# A minibinder against a Streptomyces PrpF domain-containing protein

The target was a PrpF domain-containing protein from Streptomyces.

Target sequence: MTTGDTVLCVPEPRRDAYTLHFLRPPTAPGTLPTGRPVDLLDGTPVSLVRYGNPYVFVDARHLPGENLRERLEGLRAHAARLLGHPPHSALPKIAAFTAGPGGIAVRALTVGGWHPRLALTGAAALAAAGALEGTVVPPVEGEVRTPGGTVTVSTGPDRVRVHHKRAELLERLVLPWRVHATA

Starting binder: QFFFNDGGSLEVDIKRLIDDDKEFNVKIKNDGNTVEVYGDGEKLKIKYIDDDDDDKEVLFEAEVDIDEDQSTEEILDDIKKAIKEAVKKAN

Structure prediction before any mutation:
Amino acid sequence: MTTGDTVLCVPEPRRDAYTLHFLRPPTAPGTLPTGRPVDLLDGTPVSLVRYGNPYVFVDARHLPGENLRERLEGLRAHAARLLGHPPHSALPKIAAFTAGPGGIAVRALTVGGWHPRLALTGAAALAAAGALEGTVVPPVEGEVRTPGGTVTVSTGPDRVRVHHKRAELLERLVLPWRVHATA
Amino acid sequence: QFFFNDGGSLEVDIKRLIDDDKEFNVKIKNDGNTVEVYGDGEKLKIKYIDDDDDDKEVLFEAEVDIDEDQSTEEILDDIKKAIKEAVKKAN
């Protein structure tokens, strides 16, 4: 994620949970790095979305059969070439989704395998993609199912929110700041 | 011969997001000026800026590359080192 975009961390009534506000309109320039809501990669319709980190989203119905992970990595690698990412880069990321009356389920790759849930930036990018007309991702509001549980998103004209993110404090530092010593 | 503290101290909270392997939240606060940054499991970039609305001045910045093979403890140590070095340089 590039630094420079503001993310507000707002505590929820539950002490160990936060709502993260990504203060960037989903329609902001550059959210579609190709300028197109759908791109065909090896005949497969995908959406390339940059909302923080770049993501590739693909409807799993276009990837029937076995070896889903291998097929996703192929699409990811194609997208990387299209977007000009170096061969060793982990970017763009990729996730497959299924959508239906019961809502949306998402499965993302990470280096070395399947992500156990969905990364924060993936949830934000998914919500942004759903807010843009014409992407492969339908509107997303509320719970998104992942292998390891749910993630909850909401969108507005000026931001994406990711709800119920839990965090634990690992370390607190207190550092001298702009201290002047004279001898 | 006087010692005095012009800006006081930075309070830095480093948090791990519980349901994400390599995602970290870093909050840096001094006297009402707060920056909060999230790493995405590959890179954590921090820019601590002056909240003056005329020109945003970068007071210090740090960058930590996160390797999928690193333990949480190793990443935490890298984050601490990077912030301490950047703050020392900016002081």
């Amino acid at each position: 994620m590039t630094t420079g975009d503001t993310v507000l961390c707002v505590p929820e009534p539950r002490r160990d949970a936060y709502t993260l506000h990504f203060l960037r309109p989903p329609t902001a320039p550059g959210t579609l790095p190709t300028g197109r809501p759908v791109d065909l990669l090896d005949g497969t319709p995908v959406s390339l979305v940059r909302y923080g980190n770049p993501y590739v989203f693909v409807d799993a119905r276009h990837l029937p059969g076995e070896n889903l992970r291998e097929r996703l990595e192929g699409l990811r690698a194609h997208a990387a070439r299209l977007l000009g990412h170096p061969p060793h880069s982990a970017l763009p990321k990729i996730a497959a989704f299924t959508a239906g009356p019961g809502g949306i389920a998402v499965r993302a790759l990470t280096v070395g395998g399947w992500h156990p849930r969905l990364a924060l930036t993936g949830a934000a990018a998914l919500a942004a993609a759903g807010a843009l007309e014409g992407t492969v991702v339908p509107p997303v509001e509320g719970e998104v199912r992942t292998p390891g549980g749910t993630v909850t998103v909401s969108t507005g004209p000026d931001r994406v929110r990711v709800h119920h993110k839990r965090a634990e404090l690992l370390e607190r530092l207190v550092l001298p700041w702009r201290v002047h010593a004279t001898a | 011969q006087f010692f005095f503290n012009d800006g006081g101290s930075l309070e830095v909270d480093i948090k791990r997001l519980i349901d994400d392997d390599k995602e970290f939240n870093v909050k840096i606060k001094n006297d009402g000026n707060t920056v909060e940054v999230y790493g995405d499991g590959e890179k954590l970039k921090i820019k601590y800026i002056d909240d003056d609305d005329d020109d945003k001045e970068v007071l210090f910045e740090a960058e930590v590359d996160i390797d999928e093979d690193q333990s949480t403890e190793e990443i935490l140590d890298d984050i601490k080192k990077a912030i301490k070095e950047a703050v020392k340089k900016a002081n």

All structures and binding effects here were computed rather than measured, and may be mistaken.

## The binder's first strand

The first candidate, F2S+L10I+V12I+R16K, was predicted to bind about as well as the starting design, which remained the template, the best design so far. Binder positions 10, 12 and 16 paired through their backbones with target Leu175, Leu173 and Glu168, and those hydrogen bonds survived. Ile10 added packing on Leu175, Ile12 lost it on Leu173, and Lys16 gave up the salt bridge to Glu168. Position 2, in a loop, had no lasting contact either way.

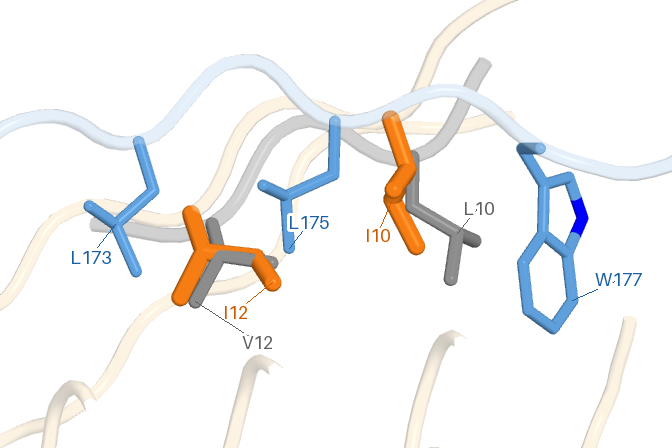
L10I+V12I beside target Leu173, Leu175 and Trp177, with old side chains gray, new ones orange and target residues blue. Throughout, dashed lines are the polar contacts of just the one model drawn; the text follows the consensus of the predictions, so the two can differ.

R16L left predicted binding essentially unchanged and was not kept. Like arginine, leucine lay against target Leu170 and held the backbone hydrogen bond to Glu168, but it could not form the salt bridge. That charge pair therefore seemed dispensable.

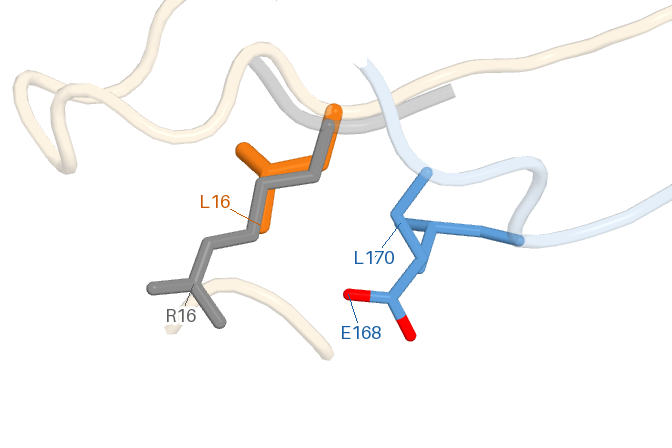
R16L beside target Glu168 and Leu170.

## The third strand and outlying loops

With Y38W, in the third strand, the binder was predicted to bind no better or worse. Tyrosine had rested on target Val7 and Leu120, whereas the larger indole met Cys9 and Leu20. One hydrophobic patch was apparently worth about as much as the other, and the template kept tyrosine.

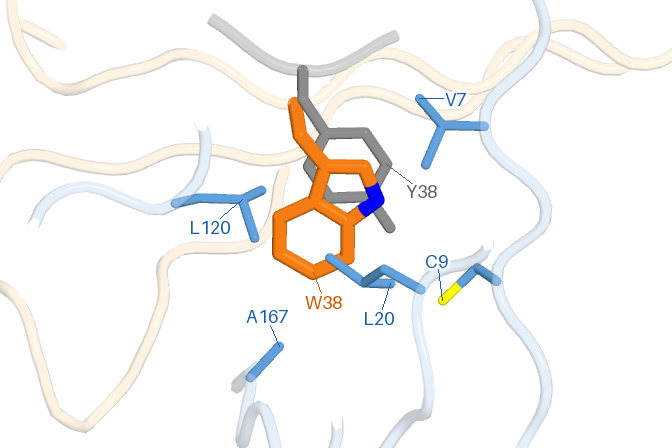
Y38W among target Val7, Cys9, Leu20 and Leu120.

The loop replacement E68L also made no appreciable difference to predicted binding. Glutamate had leaned on target Val111, while leucine only grazed Thr110. Salt bridges appeared elsewhere, from binder Asp20 and Glu42 to target Arg117 and Lys93 respectively, without a net benefit.

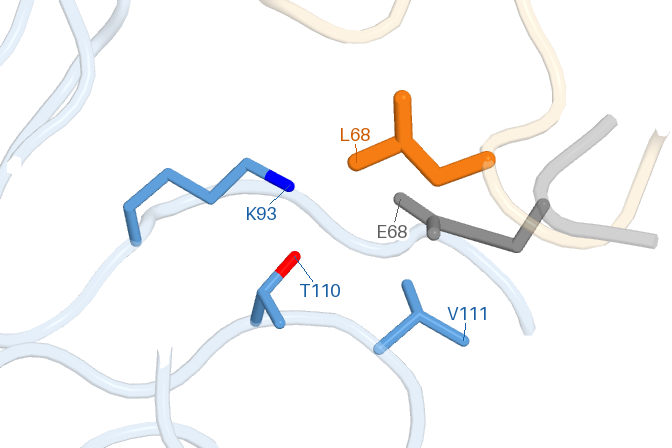
E68L near target Lys93, Thr110 and Val111.

Tried alone, F2S was predicted to bind much like the template. The phenylalanine had no stable partner on the target, and serine merely brushed target Ala181 and Thr182, so there was probably little to lose by removing the ring.

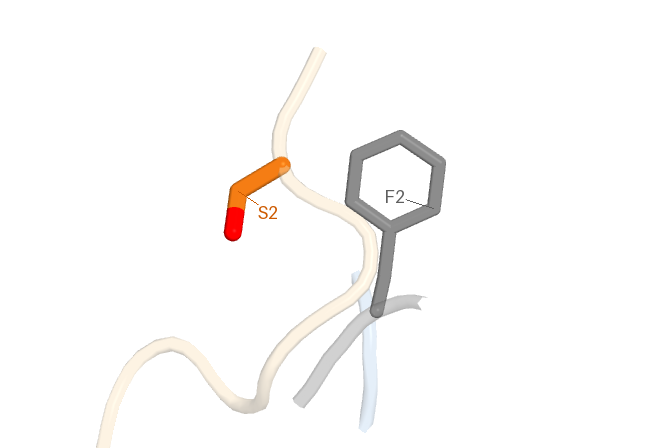
F2S, with the old binder laid onto the new pose and no target residue near enough to draw.

## The paired strand and surrounding positions

S9K, in the first strand, was neutral for predicted binding and was set aside. Serine had skimmed target Val174, Leu175 and Trp177. Lysine, with its long aliphatic stem, settled against Val174, but that contact alone seemed to count for little.

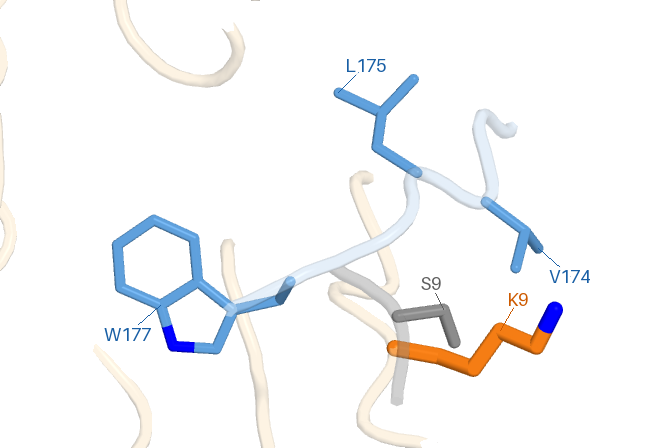
S9K beside target Val174, Leu175 and Trp177.

The candidate D6F+V12I+D13T+E68Q was predicted to bind on a par with the template. Binder Asp13 had contacted target Leu169 and formed a salt bridge with Arg172; threonine offered a hydrogen bond to that arginine instead. Ile12 kept its backbone pairing but moved its packing from target Leu173 to Leu175. In the binder's loops, Phe6 found no lasting partner and Gln68 stayed on target Val111.

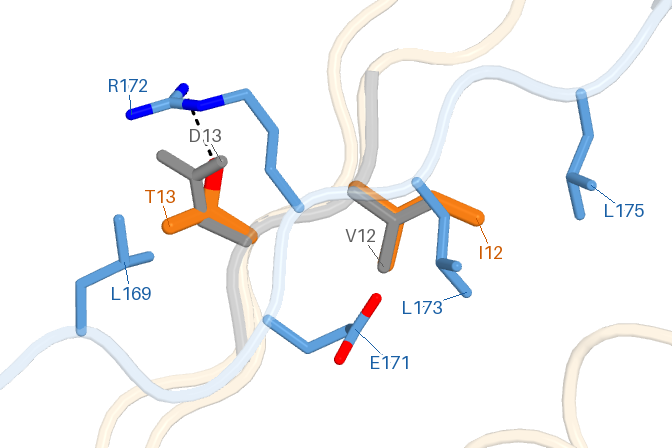
V12I+D13T beside target Leu169, Arg172, Leu173 and Leu175.

R16P+D40A+E68S+V87A was predicted to bind far worse and was discarded. No reliable pose emerged, leaving only the old contacts to reason from. Proline lacks an amide hydrogen and fits strands poorly, so at position 16 it may have broken the pairing with target Glu168 that lysine and leucine had preserved. However, binder Asp40 had hydrogen-bonded to target Asn53, Glu68 had touched target Val111, and Val87 had covered target Leu175 and Trp177, so no single replacement could be blamed.

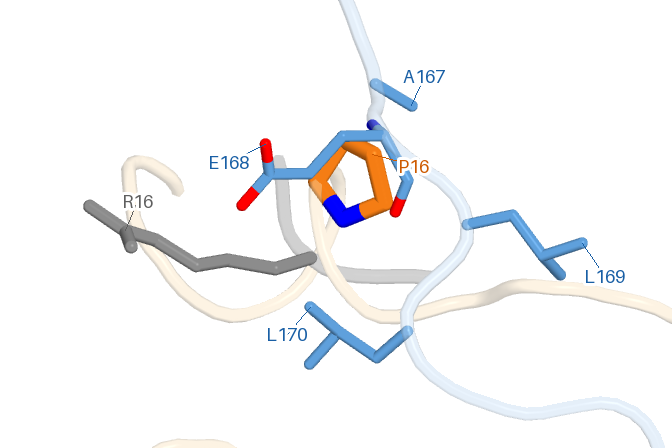
R16P, with the variant laid onto the earlier pose, beside target Ala167, Glu168, Leu169 and Leu170.

## The loop after the first strand, and the helix

For D20Y, predicted binding stayed about level. This loop aspartate had formed a salt bridge with target Lys165, and tyrosine lay against target His115 instead. Trading a charge pair for ring packing appeared to be an even exchange.

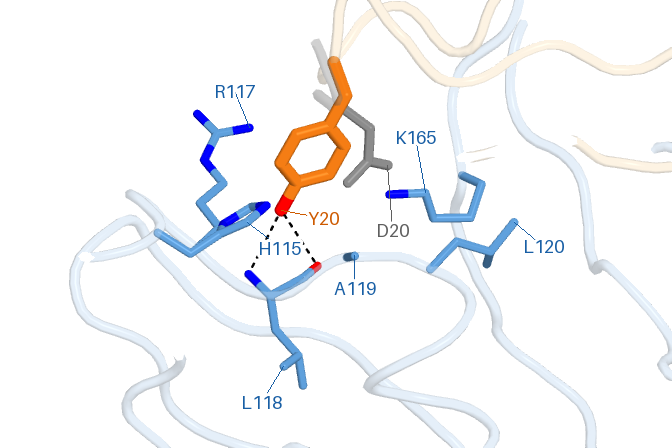
D20Y near target His115, Arg117 and Lys165.

In the helix, K84Y brought no clear change in predicted binding, so the starting design was still the template. Lysine had stretched across target Leu173 and Leu175, whereas tyrosine made no persistent contact. Binder Asp19 and Asn30 also lost their packing on target Arg117 and Trp177. The contacts did not explain why these losses were tolerated.

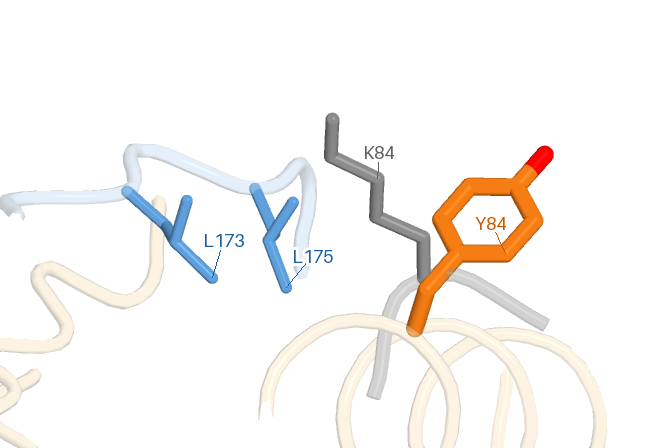
K84Y beside target Leu173 and Leu175.

## Side chains of the first and second strands

The replacement I14Y was predicted to bind worse and was dropped. Binder Ile14 sat midway along the paired strand, its backbone hydrogen-bonded to target Leu170 and Glu171. The tyrosine candidate could not be placed with confidence. A bulky ring may have been hard to accommodate where a compact, β-branched side chain had supported the pairing.

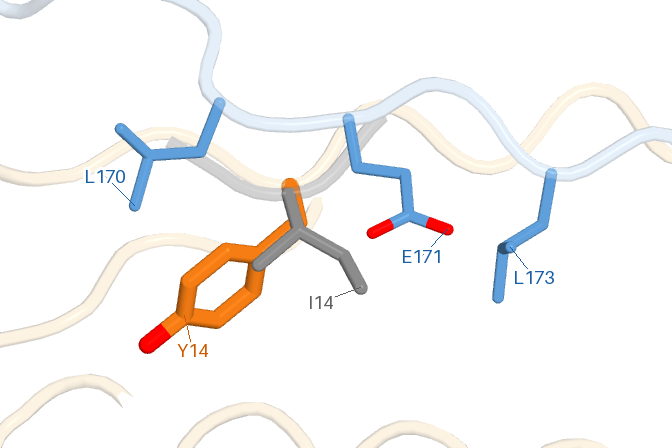
I14Y beside target Leu170, Glu171 and Leu173.

The replacement L17F was predicted to bind better and became the template. At the end of the first strand, leucine had packed only against target Ala167. Phenylalanine kept that contact and also reached target Tyr18, Leu20 and Lys165. Its broad, flat ring probably covered a largely nonpolar surface that leucine could not span.

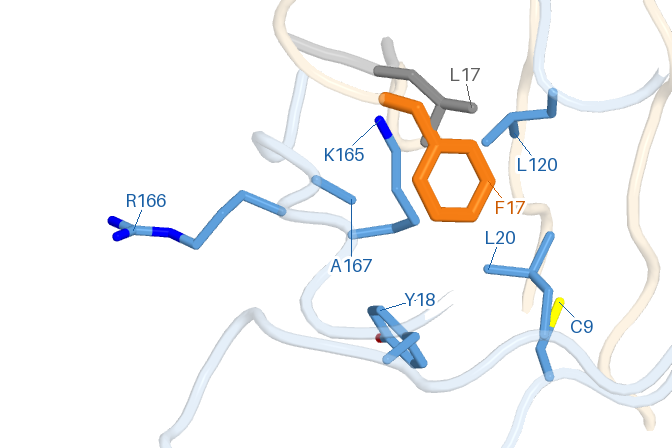
L17F among target Tyr18, Leu20, Lys165 and Ala167.

Built on that template, S9K+E11I+R16K+N25M was predicted to bind better still, and all four replacements were carried forward. Binder Lys9 lay on target Val174, Ile11 on target Arg172, and Met25, in the second strand, on target Cys9 and Tyr18. Their predecessors had made only glancing contacts. Lys16 kept its backbone bond to target Glu168 but lost the salt bridge. Added nonpolar packing was a plausible cause of the gain, though no single replacement could be credited, and S9K alone had earlier been neutral.

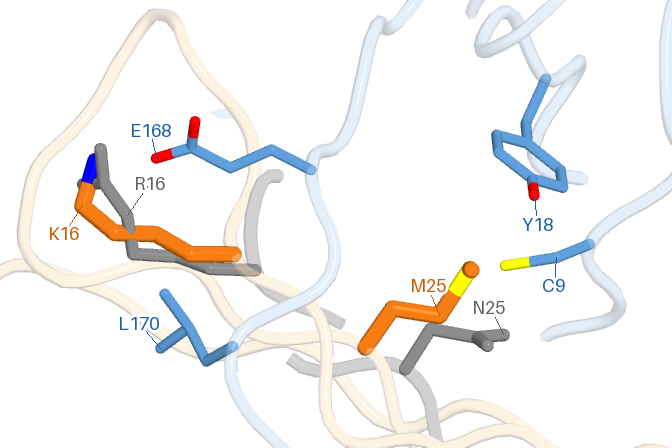
R16K+N25M with target Cys9, Tyr18, Glu168 and Leu170.

E23M, in the second strand, was predicted to bind about the same and was not adopted. Glutamate had contacted target Ala119 and Leu120 and hydrogen-bonded to the Leu120 backbone; methionine retained only the packing on Leu120. Perhaps that hydrogen bond did little more than repay the cost of taking a carboxylate out of water.

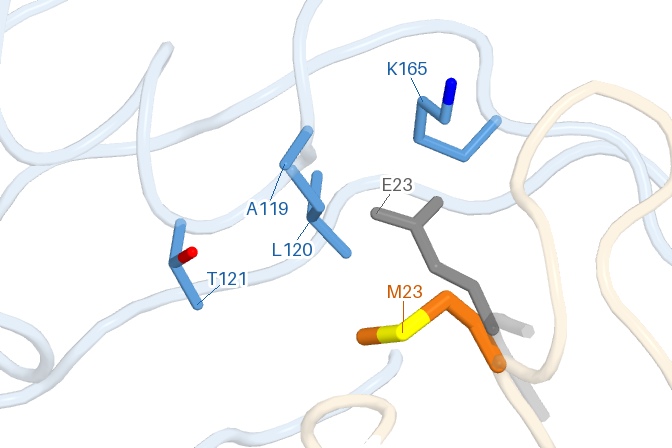
E23M near target Ala119, Leu120 and Thr121.

## The loop between those strands

With D20S, the binder was predicted to bind better, and this candidate became the template. Aspartate had by then been hydrogen-bonded to target His115, yet serine made no lasting contact. Elsewhere, binder Phe3 reached target His180 and Lys16 formed a salt bridge with target Glu168, while Asp19 lost one with target Arg117. These shifts did not clearly explain the gain. Since tyrosine had also removed the charge without benefit, albeit on an earlier template, serine's small size may have suited the loop.

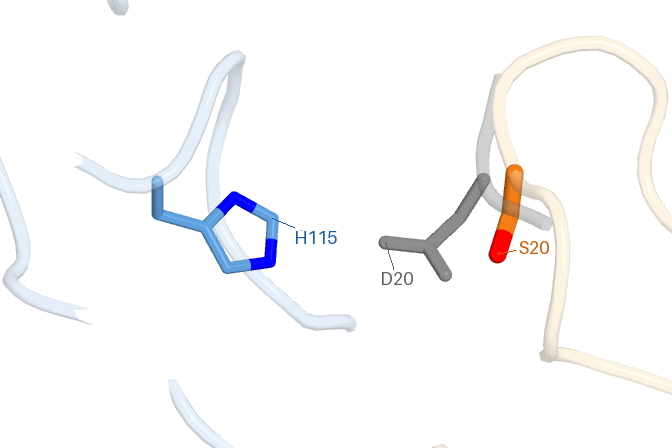
D20S near target His115.

With I18L, the binder was predicted to bind far worse, and the template kept isoleucine. Binder Ile18, just past the first strand, had made a backbone hydrogen bond to target Arg166 and nestled against Arg166, Ala167 and Glu168. Leucine held none of these contacts, and the binder shifted, losing others with target Arg117, Trp177 and His180. As the two side chains are isomers, shape was the likely cause: β-branching may have held the backbone extended for pairing.

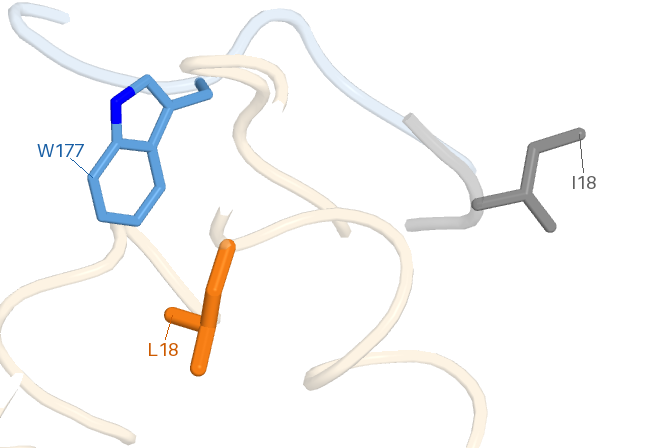
I18L, with the old binder laid onto the new pose and target Trp177 drawn.

## The whole interface

The best design carried S9K+E11I+R16K+L17F+D20S+N25M. It was predicted to bind far better than the start, with a confidently modelled interface.

Final binder: QFFFNDGGKLIVDIKKFIDSDKEFMVKIKNDGNTVEVYGDGEKLKIKYIDDDDDDKEVLFEAEVDIDEDQSTEEILDDIKKAIKEAVKKAN

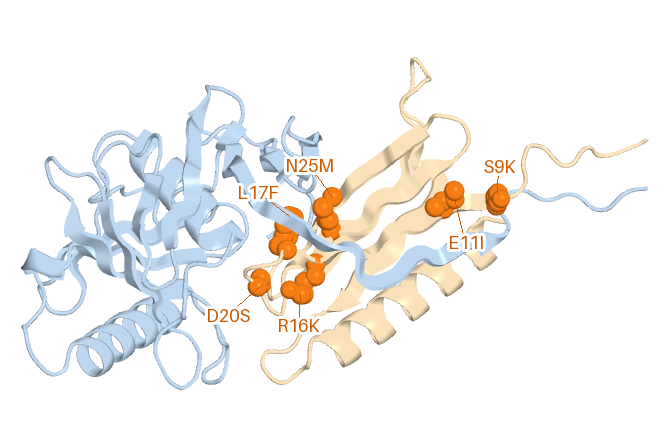
The final complex, with the target pale blue, the binder pale orange and side chains that differ from the start as orange spheres.

The predictions favored a binder whose residues 8 to 18 paired, backbone to backbone, with the target stretch from Trp177 back to Arg166. Binder Leu10, Tyr48, Leu59, Phe60 and Val87 gathered around target Trp177, while Phe24 and Leu76 covered target Leu170, although most of those positions were never varied.

Among the binder positions tested, the predictions favored isoleucine at 14 and 18, an aromatic ring at 17 and a small, neutral serine at 20. As a group, side chains with nonpolar reach at 9, 11 and 25 were also favored, alongside lysine at 16. Individual salt bridges seemed to matter little, and more hydrophobic residues at 23, 38, 68 or 84 brought no predicted gain. The changes to avoid were those likely to disturb the strand pairing: tyrosine at 14, leucine at 18 and, less certainly because it was never tried alone, proline at 16.